# Reading a nanobody interface with a phage tail tube protein

The starting design is a 120-residue nanobody set against GTA-gp10, a phage tail tube protein from Bacillota. All structures and effects on binding here are a prediction model's plausible guesses, and none has been measured.

Target sequence: MKNSIPFELFDKNQYLYFDIQRLSELERVTGKSIINIANLEVGVNFCLLGLQIGLKHHHHKATLEFYAEKIEKYLEEGGSINEIGILIAKAIAATGIYGKDAKKRALAKDETEEIQDKEEKNEKQETE

Starting design: QVQLVESGGGMVQPGGSLRLSCAASGFTFSSYAMSWVRRAPGKGPEWVSVISSSGRKTSYADSVEGRFTISRDNAKNTLYLQMNSLKPEDTALYYCARTLYEDVPFFSYWGQGTQVTVSS

A model of the two together, with the target as the first chain:
Amino acid sequence: MKNSIPFELFDKNQYLYFDIQRLSELERVTGKSIINIANLEVGVNFCLLGLQIGLKHHHHKATLEFYAEKIEKYLEEGGSINEIGILIAKAIAATGIYGKDAKKRALAKDETEEIQDKEEKNEKQETE
Amino acid sequence: QVQLVESGGGMVQPGGSLRLSCAASGFTFSSYAMSWVRRAPGKGPEWVSVISSSGRKTSYADSVEGRFTISRDNAKNTLYLQMNSLKPEDTALYYCARTLYEDVPFFSYWGQGTQVTVSS
């Protein structure tokens, strides 16, 4: 999906996606403008609303309770609520609402830095 | 309550320079990445630059890289933007914004903005 963020924390082959209509819906349910959406303090409610709207194409009838159960299972498996918030924030920026350079950063993969960090850590562990 | 107050805007000719400041209060400034975001007349918000909480990492939009320098003084709770070689397309209302995630251009609070006008 163009301008989407892979979201496979719950199920395979899923992605977060926003367009202007979904951003407008997010503003309506949060009561904040797109500039101030995160003033709700990024927490459980932001994740629930962001998932409900951003995964709507996969689960158009899903309730907030449906996603609450998904998050609980993810946390039991050792997952982080912060990672969910990061992916939602990337999906919002990927709309281009904050300009093409913000969109470019949100869509950019950082796997090179992650791979290098893991390789350095593994090398240090091996030499100790 | 979180407050971000921008200052230092003004009218300059193309090629000129300005330094913007942002006074932060109501939160632990040194714990957050900070961004500059601008809104040109009739346009939506556009991310300009971000600086990590420590000040050690910076990033810029392609359109301003090499001309703008973001910096911060954590002891004074102040964010700065040095703008050099200004162009008419830099004309915008410039906002200081608290960034929730260091490497994601996503913002939790905004100031009221300071106007920068670049015209010949």
């Amino acid at each position: 999906m163009k301008n989407s963020i892979p979201f496979e924390l719950f199920d395979k082959n899923q992605y977060l996606y926003f367009d202007i209509q979904r951003l407008s819906e997010l503003e309506r349910v949060t009561g904040k403008s797109i500039i101030n959406i995160a003033n709700l303090e990024v927490g459980v409610n932001f994740c629930l609303l962001g998932l409900q709207i951003g995964l709507k194409h996969h689960h158009h009838k899903a309730t907030l309770e449906f996603y609450a159960e998904k998050i609980e299972k993810y946390l039991e498996e050792g997952g982080s609520i912060n990672e969910i918030g990061i992916l939602i924030a990337k999906a919002i920026a990927a709309t281009g609402i904050y300009g093409k350079d913000a969109k470019k950063r949100a869509l950019a993969k950082d796997e090179t830095e992650e791979i290098q960090d893991k390789e350095e850590k593994n090398e240090k562990q091996e030499t100790e | 309550q979180v407050q971000l107050v921008e200052s230092g805007g003004g009218m300059v000719q193309p090629g000129g320079s300005l330094r913007l400041s942002c006074a932060a209060s109501g939160f632990t400034f040194s714990s957050y990445a900070m961004s500059w975001v601008r809104r040109a007349p009739g346009k939506g918000p556009e991310w300009v630059s971000v600086i990590s909480s420590s000040g050690r990492k910076t990033s810029y939009a392609d359109s301003v890289e090499g001309r703008f320098t973001i910096s911060r003084d954590n002891a004074k709770n102040t964010l700065y933007l040095q703008m050099n070689s200004l162009k008419p397309e830099d004309t915008a209302l410039y906002y200081c914004a608290r960034t929730l995630y260091e490497d994601v251009p996503f913002f939790s609070y905004w100031g009221q903005g300071t106007q920068v006008t670049v015209s010949s």

Residues are numbered sequentially along each chain, not by an antibody scheme. The binder's third hypervariable loop, CDR3, lays Tyr101, Val104 and Phe106 against a target helix around Ala89, while its Phe107 meets target Tyr98. From the binder's framework, Trp47 makes a backbone hydrogen bond with that same tyrosine, and Asp62 forms a salt bridge with target Lys104. Each step starts from the best design so far and is judged against it.

## Step 1: phenylalanine 107 to arginine

Problem. Binder Phe107 rests against target Tyr98. What happens when arginine replaces it?

Solution. Binding is predicted to weaken greatly, and the mutation is dropped. The variant has no reliable pose from which to read contacts. A flexible, charged chain is probably a poor substitute for a nonpolar ring here.

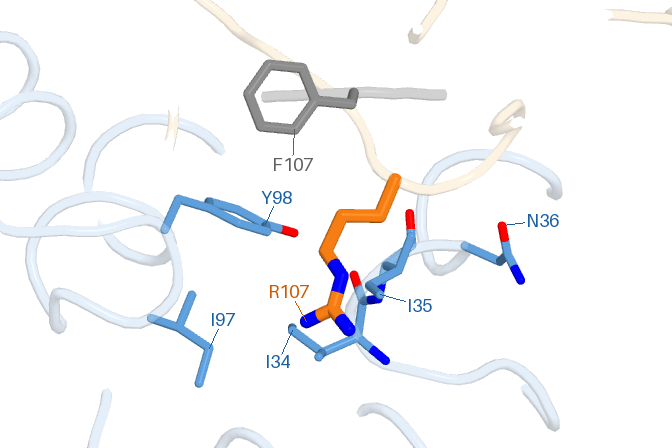
Phenylalanine 107 to arginine is overlaid on the earlier pose, with the old side chain gray, the new one orange, and target residues including Ile35 and Tyr98 blue. Here and below, any dashes link polar atoms that lie close in one sampled model; the text follows the consensus of the predictions, so the two can differ.

## Step 2: tyrosine 101 to isoleucine

Problem. Binder Tyr101 covers target Gly85, Ile86 and Ala89. How does isoleucine fare?

Solution. The predicted loss is large, so tyrosine stays. The new pose is uncertain, but glycine and alanine leave a shallow patch on the helix that a broad ring may cover better than a short, branched chain.

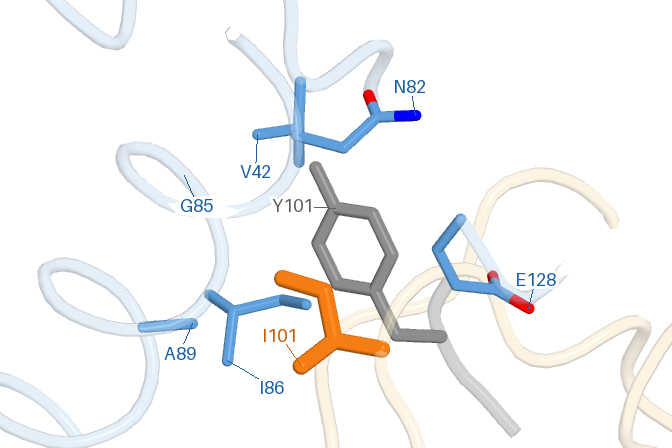
Tyrosine 101 to isoleucine is shown with target Gly85, Ile86 and Ala89.

## Step 3: proline 105 to tryptophan

Problem. Binder Pro105 touches target Ala102 and Arg105. What does tryptophan do there?

Solution. It is predicted to weaken binding sharply and is set aside. No dependable pose emerges. The bulky ring may crowd the target helix, and removing proline may also loosen the binder's loop.

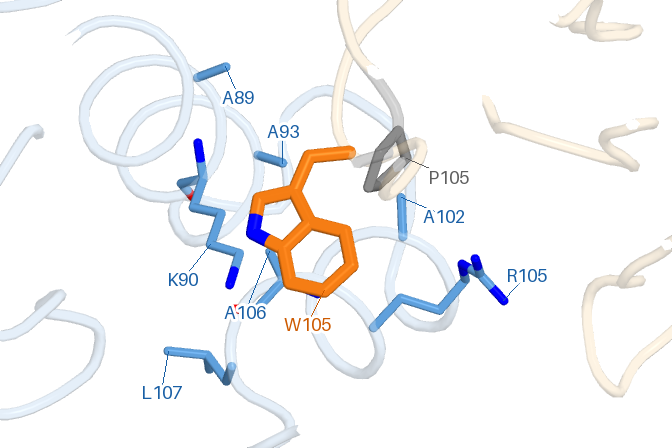
Proline 105 to tryptophan is laid onto the earlier pose near target Ala93, Ala102 and Arg105.

## Step 4: aspartate 103 to tyrosine

Problem. Binder Asp103 only grazes target Arg105. What follows from putting tyrosine in its place?

Solution. A large predicted loss follows, and aspartate remains. The variant cannot be placed with confidence. So slight an original contact explains little, though the loop may need a small or acidic residue here.

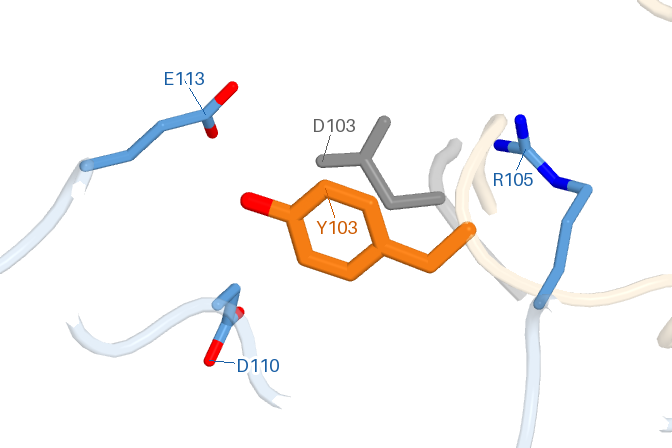
Aspartate 103 to tyrosine is overlaid on the earlier pose with target Arg105, Asp110 and Glu113.

## Step 5: tyrosine 101 to arginine

Problem. Binder Tyr101 still lies over target Gly85, Ile86 and Ala89. How does arginine compare?

Solution. Arginine is predicted to weaken binding, though less than isoleucine, and is not kept. Its pose is also unresolved. Its length and flat end group might partly mimic tyrosine, but a charge seems ill suited to this nonpolar patch.

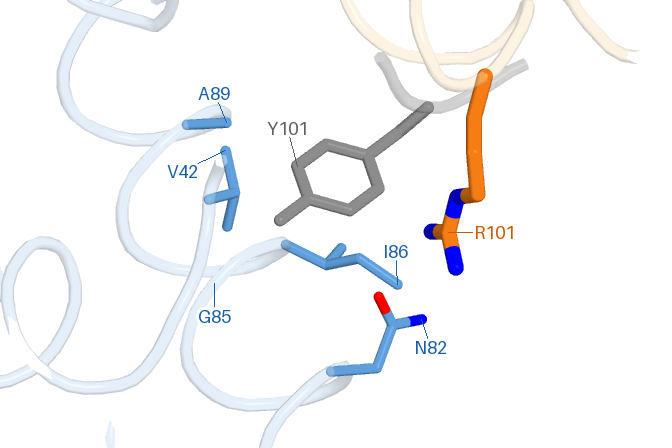
Tyrosine 101 to arginine is laid onto the earlier pose beside target Gly85, Ile86 and Ala89.

## Step 6: glutamate 102 to arginine

Problem. Binder Glu102 makes only marginal contact with target Arg105. What does reversing its charge with arginine do?

Solution. The result is a predicted loss, so glutamate stays. Without a trustworthy pose the cause is unclear, but repulsion from target Lys90 or Arg105 is plausible.

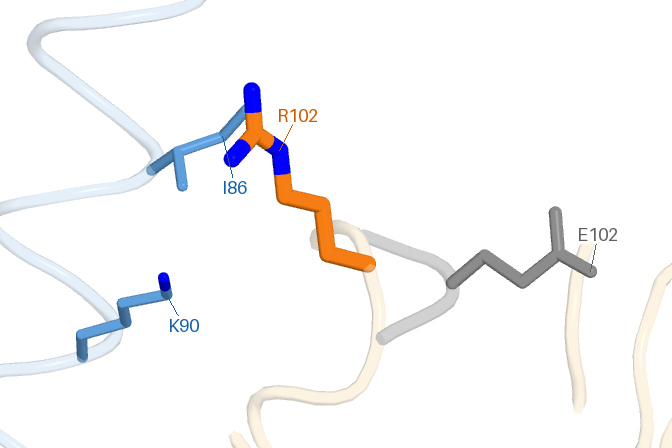
Glutamate 102 to arginine is overlaid on the earlier pose with target Ile86 and Lys90.

## Step 7: phenylalanine 107 to tryptophan

Problem. Binder Phe107 sits against target Tyr98. What is the effect of the larger tryptophan?

Solution. Predicted binding is about unchanged, and phenylalanine is retained. Tryptophan still meets target Tyr98, but the binder shifts. Its Trp47 loses the backbone hydrogen bond to that tyrosine, and its Pro105 trades contact with target Arg105 for target Ala93. A larger, mostly nonpolar ring appears tolerable after some rearrangement.

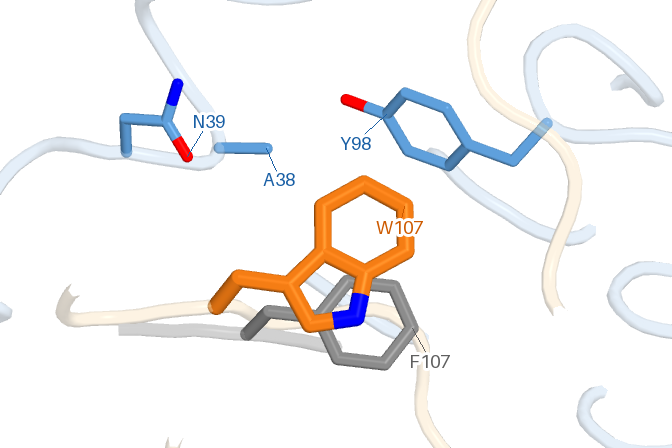
Phenylalanine 107 to tryptophan appears with target Ala38, Asn39 and Tyr98, the old binder laid onto the new pose.

## Step 8: phenylalanine 107 to threonine

Problem. What if the ring of binder Phe107, which contacts target Tyr98, becomes a threonine side chain?

Solution. This brings a large predicted loss and is discarded. The binder's placement is uncertain, but threonine is probably too short and polar to replace the contact between rings.

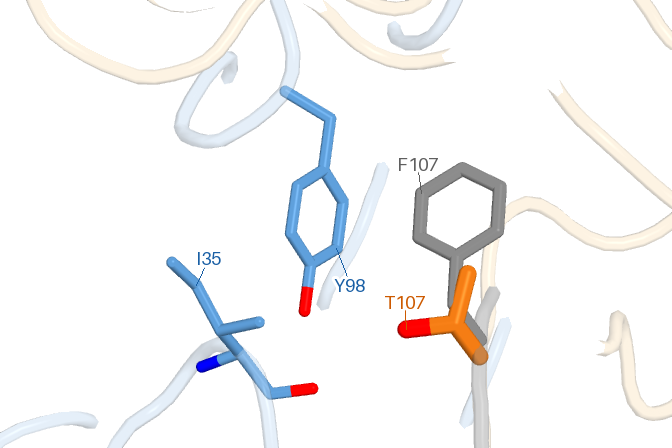
Phenylalanine 107 to threonine is laid onto the earlier pose by target Ile35 and Tyr98.

## Step 9: tyrosine 109 to asparagine

Problem. Binder Tyr109 leans on target Asn39 and hydrogen bonds to target Glu41. How does asparagine perform?

Solution. It is predicted to strengthen binding, and the variant becomes the best design so far. Binder Asn109 replaces both earlier interactions with a hydrogen bond to target Asn39. A compact amide may match this polar stretch of loop better than a large ring.

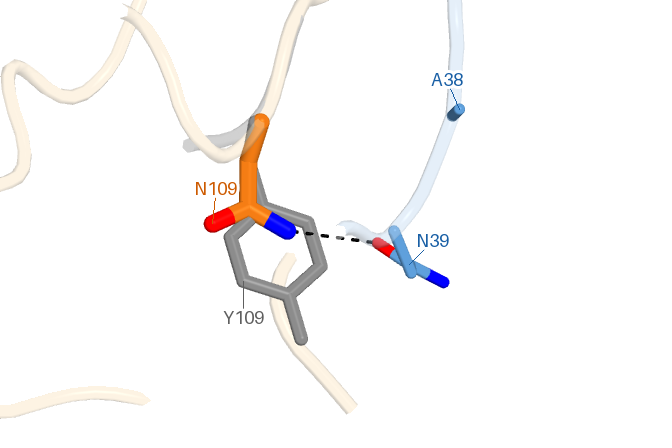
Tyrosine 109 to asparagine appears with target Ala38 and Asn39, the old binder laid onto the new pose.

## Step 10: aspartate 103 to glycine

Problem. In the best design so far, binder Asp103 forms a salt bridge with target Arg105. What does glycine change?

Solution. Binding is predicted to weaken greatly, so aspartate stays. No clear pose results. Glycine removes the charge but also frees the backbone, so a less ordered loop could matter as much as the missing bridge, or more.

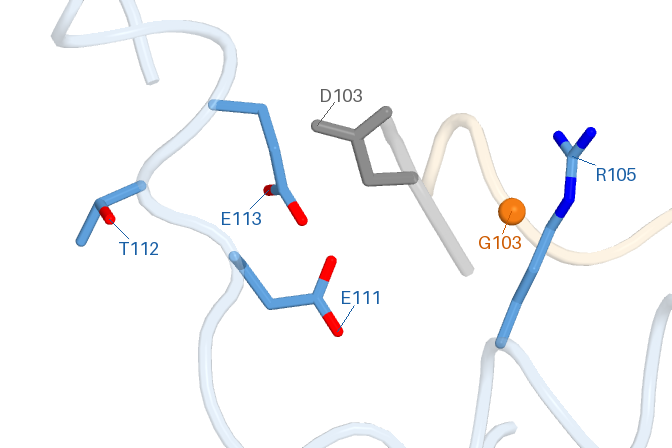
Aspartate 103 to glycine is shown with target Arg105, Glu111, Thr112 and Glu113.

## Step 11: glutamate 102 to glutamine

Problem. Binder Glu102 now has no consistent target contact. What happens with glutamine, similar in size but neutral?

Solution. The predicted loss is large, and the mutation is rejected. The pose is unreliable, and contacts offer no explanation. Together with the arginine variant, this suggests that the negative charge matters, perhaps at longer range.

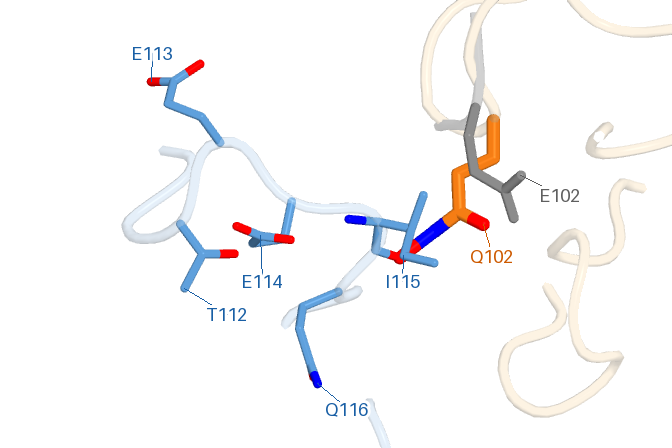
Glutamate 102 to glutamine is shown with target residues Thr112 through Gln116.

## Step 12: phenylalanine 106 to isoleucine

Problem. Binder Phe106 nestles among target Leu40, Ala89 and Ile92. How does isoleucine, also hydrophobic, compare?

Solution. It is predicted to weaken binding severely, so phenylalanine remains. The new contacts cannot be trusted, but filling this hollow likely takes the ring's reach and shape as well as its hydrophobicity.

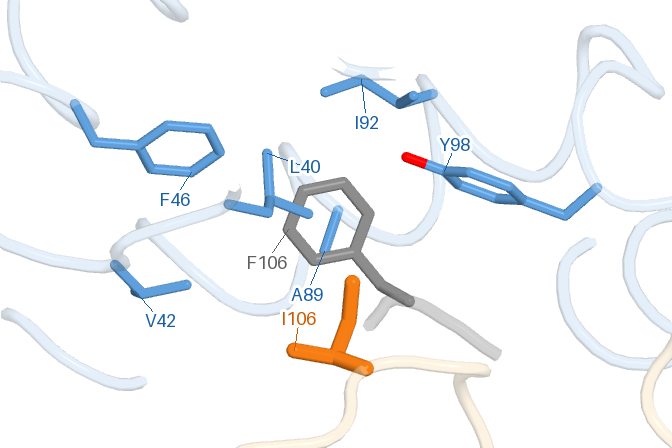
Phenylalanine 106 to isoleucine is shown among target Leu40, Phe46, Ala89 and Ile92.

## Step 13: leucine 100 to alanine

Problem. Binder Leu100 touches target Val42. What comes of trimming it to alanine?

Solution. This gives a predicted gain and is carried forward with binder Asn109. Alanine still touches target Val42, and binder Tyr101 now reaches target Asn82. Less bulk may let the neighbouring ring settle better on the helix.

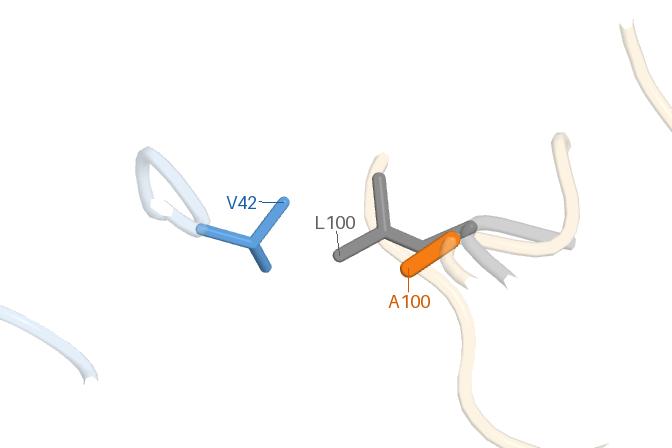
Leucine 100 to alanine is shown beside target Val42.

## Step 14: phenylalanine 107 to tyrosine

Problem. Binder Phe107 still contacts target Tyr98. What does tyrosine's extra hydroxyl do?

Solution. It causes a large predicted loss and is not adopted. The pose is in doubt. Since tryptophan is tolerated, size alone is an unlikely cause, and the hydroxyl may instead be buried without a hydrogen bond partner.

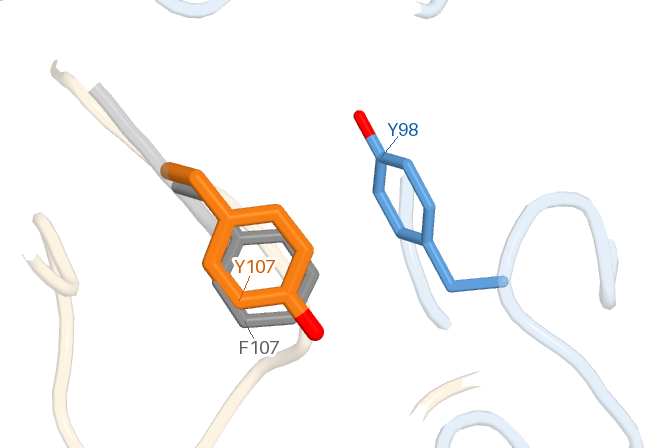
Phenylalanine 107 to tyrosine is overlaid on the earlier pose next to target Tyr98.

## Step 15: threonine 99 to asparagine

Problem. Binder Thr99 makes no lasting contact with the target. What is the effect of asparagine?

Solution. Binding is predicted to strengthen, and the mutation is kept. Binder Asn99 has no regular target contact either, and the salt bridge from binder Asp103 to target Arg105 disappears. The contacts do not explain the result, which may reflect a change in loop shape.

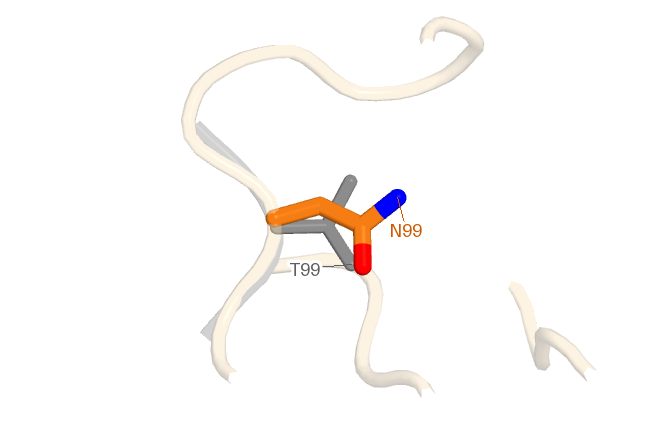
Threonine 99 to asparagine is shown with no target residue close enough to draw.

## The resulting design

The best design overall combines tyrosine 109 to asparagine, leucine 100 to alanine and threonine 99 to asparagine. It shows a large predicted gain over the start, with a confidently modelled interface.

Final design: QVQLVESGGGMVQPGGSLRLSCAASGFTFSSYAMSWVRRAPGKGPEWVSVISSSGRKTSYADSVEGRFTISRDNAKNTLYLQMNSLKPEDTALYYCARNAYEDVPFFSNWGQGTQVTVSS

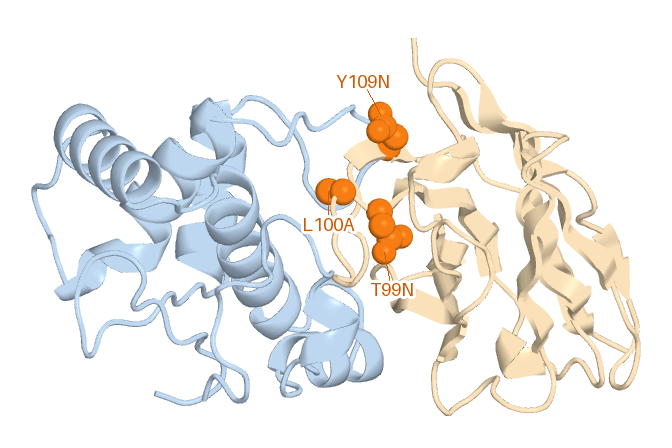
The whole complex is shown with the target pale blue, the binder pale orange and the mutated side chains as orange spheres.

## What this target wants from a binder

The predictions favor three aromatic anchors in the binder: Tyr101 over target Gly85, Ile86 and Ala89; Phe106 among target Leu40, Phe46, Ala89 and Ile92; and Phe107 against target Tyr98. Around them, binder Trp47 and Ser108 make backbone hydrogen bonds with target Tyr98 and Leu40, while binder Lys57 and Asp62 form salt bridges with target Glu114 and Lys104. These supporting positions are untested.

Elsewhere in CDR3, the predictions favor asparagine at 99 and 109, a small alanine at 100, proline at 105, and acidic residues at 102 and 103, even without steady contacts. They argue against swapping an anchor for a shorter, branched side chain, placing arginine at 101 or 107, or putting tryptophan at 105. At binder position 107, tryptophan is tolerated, but tyrosine is best avoided.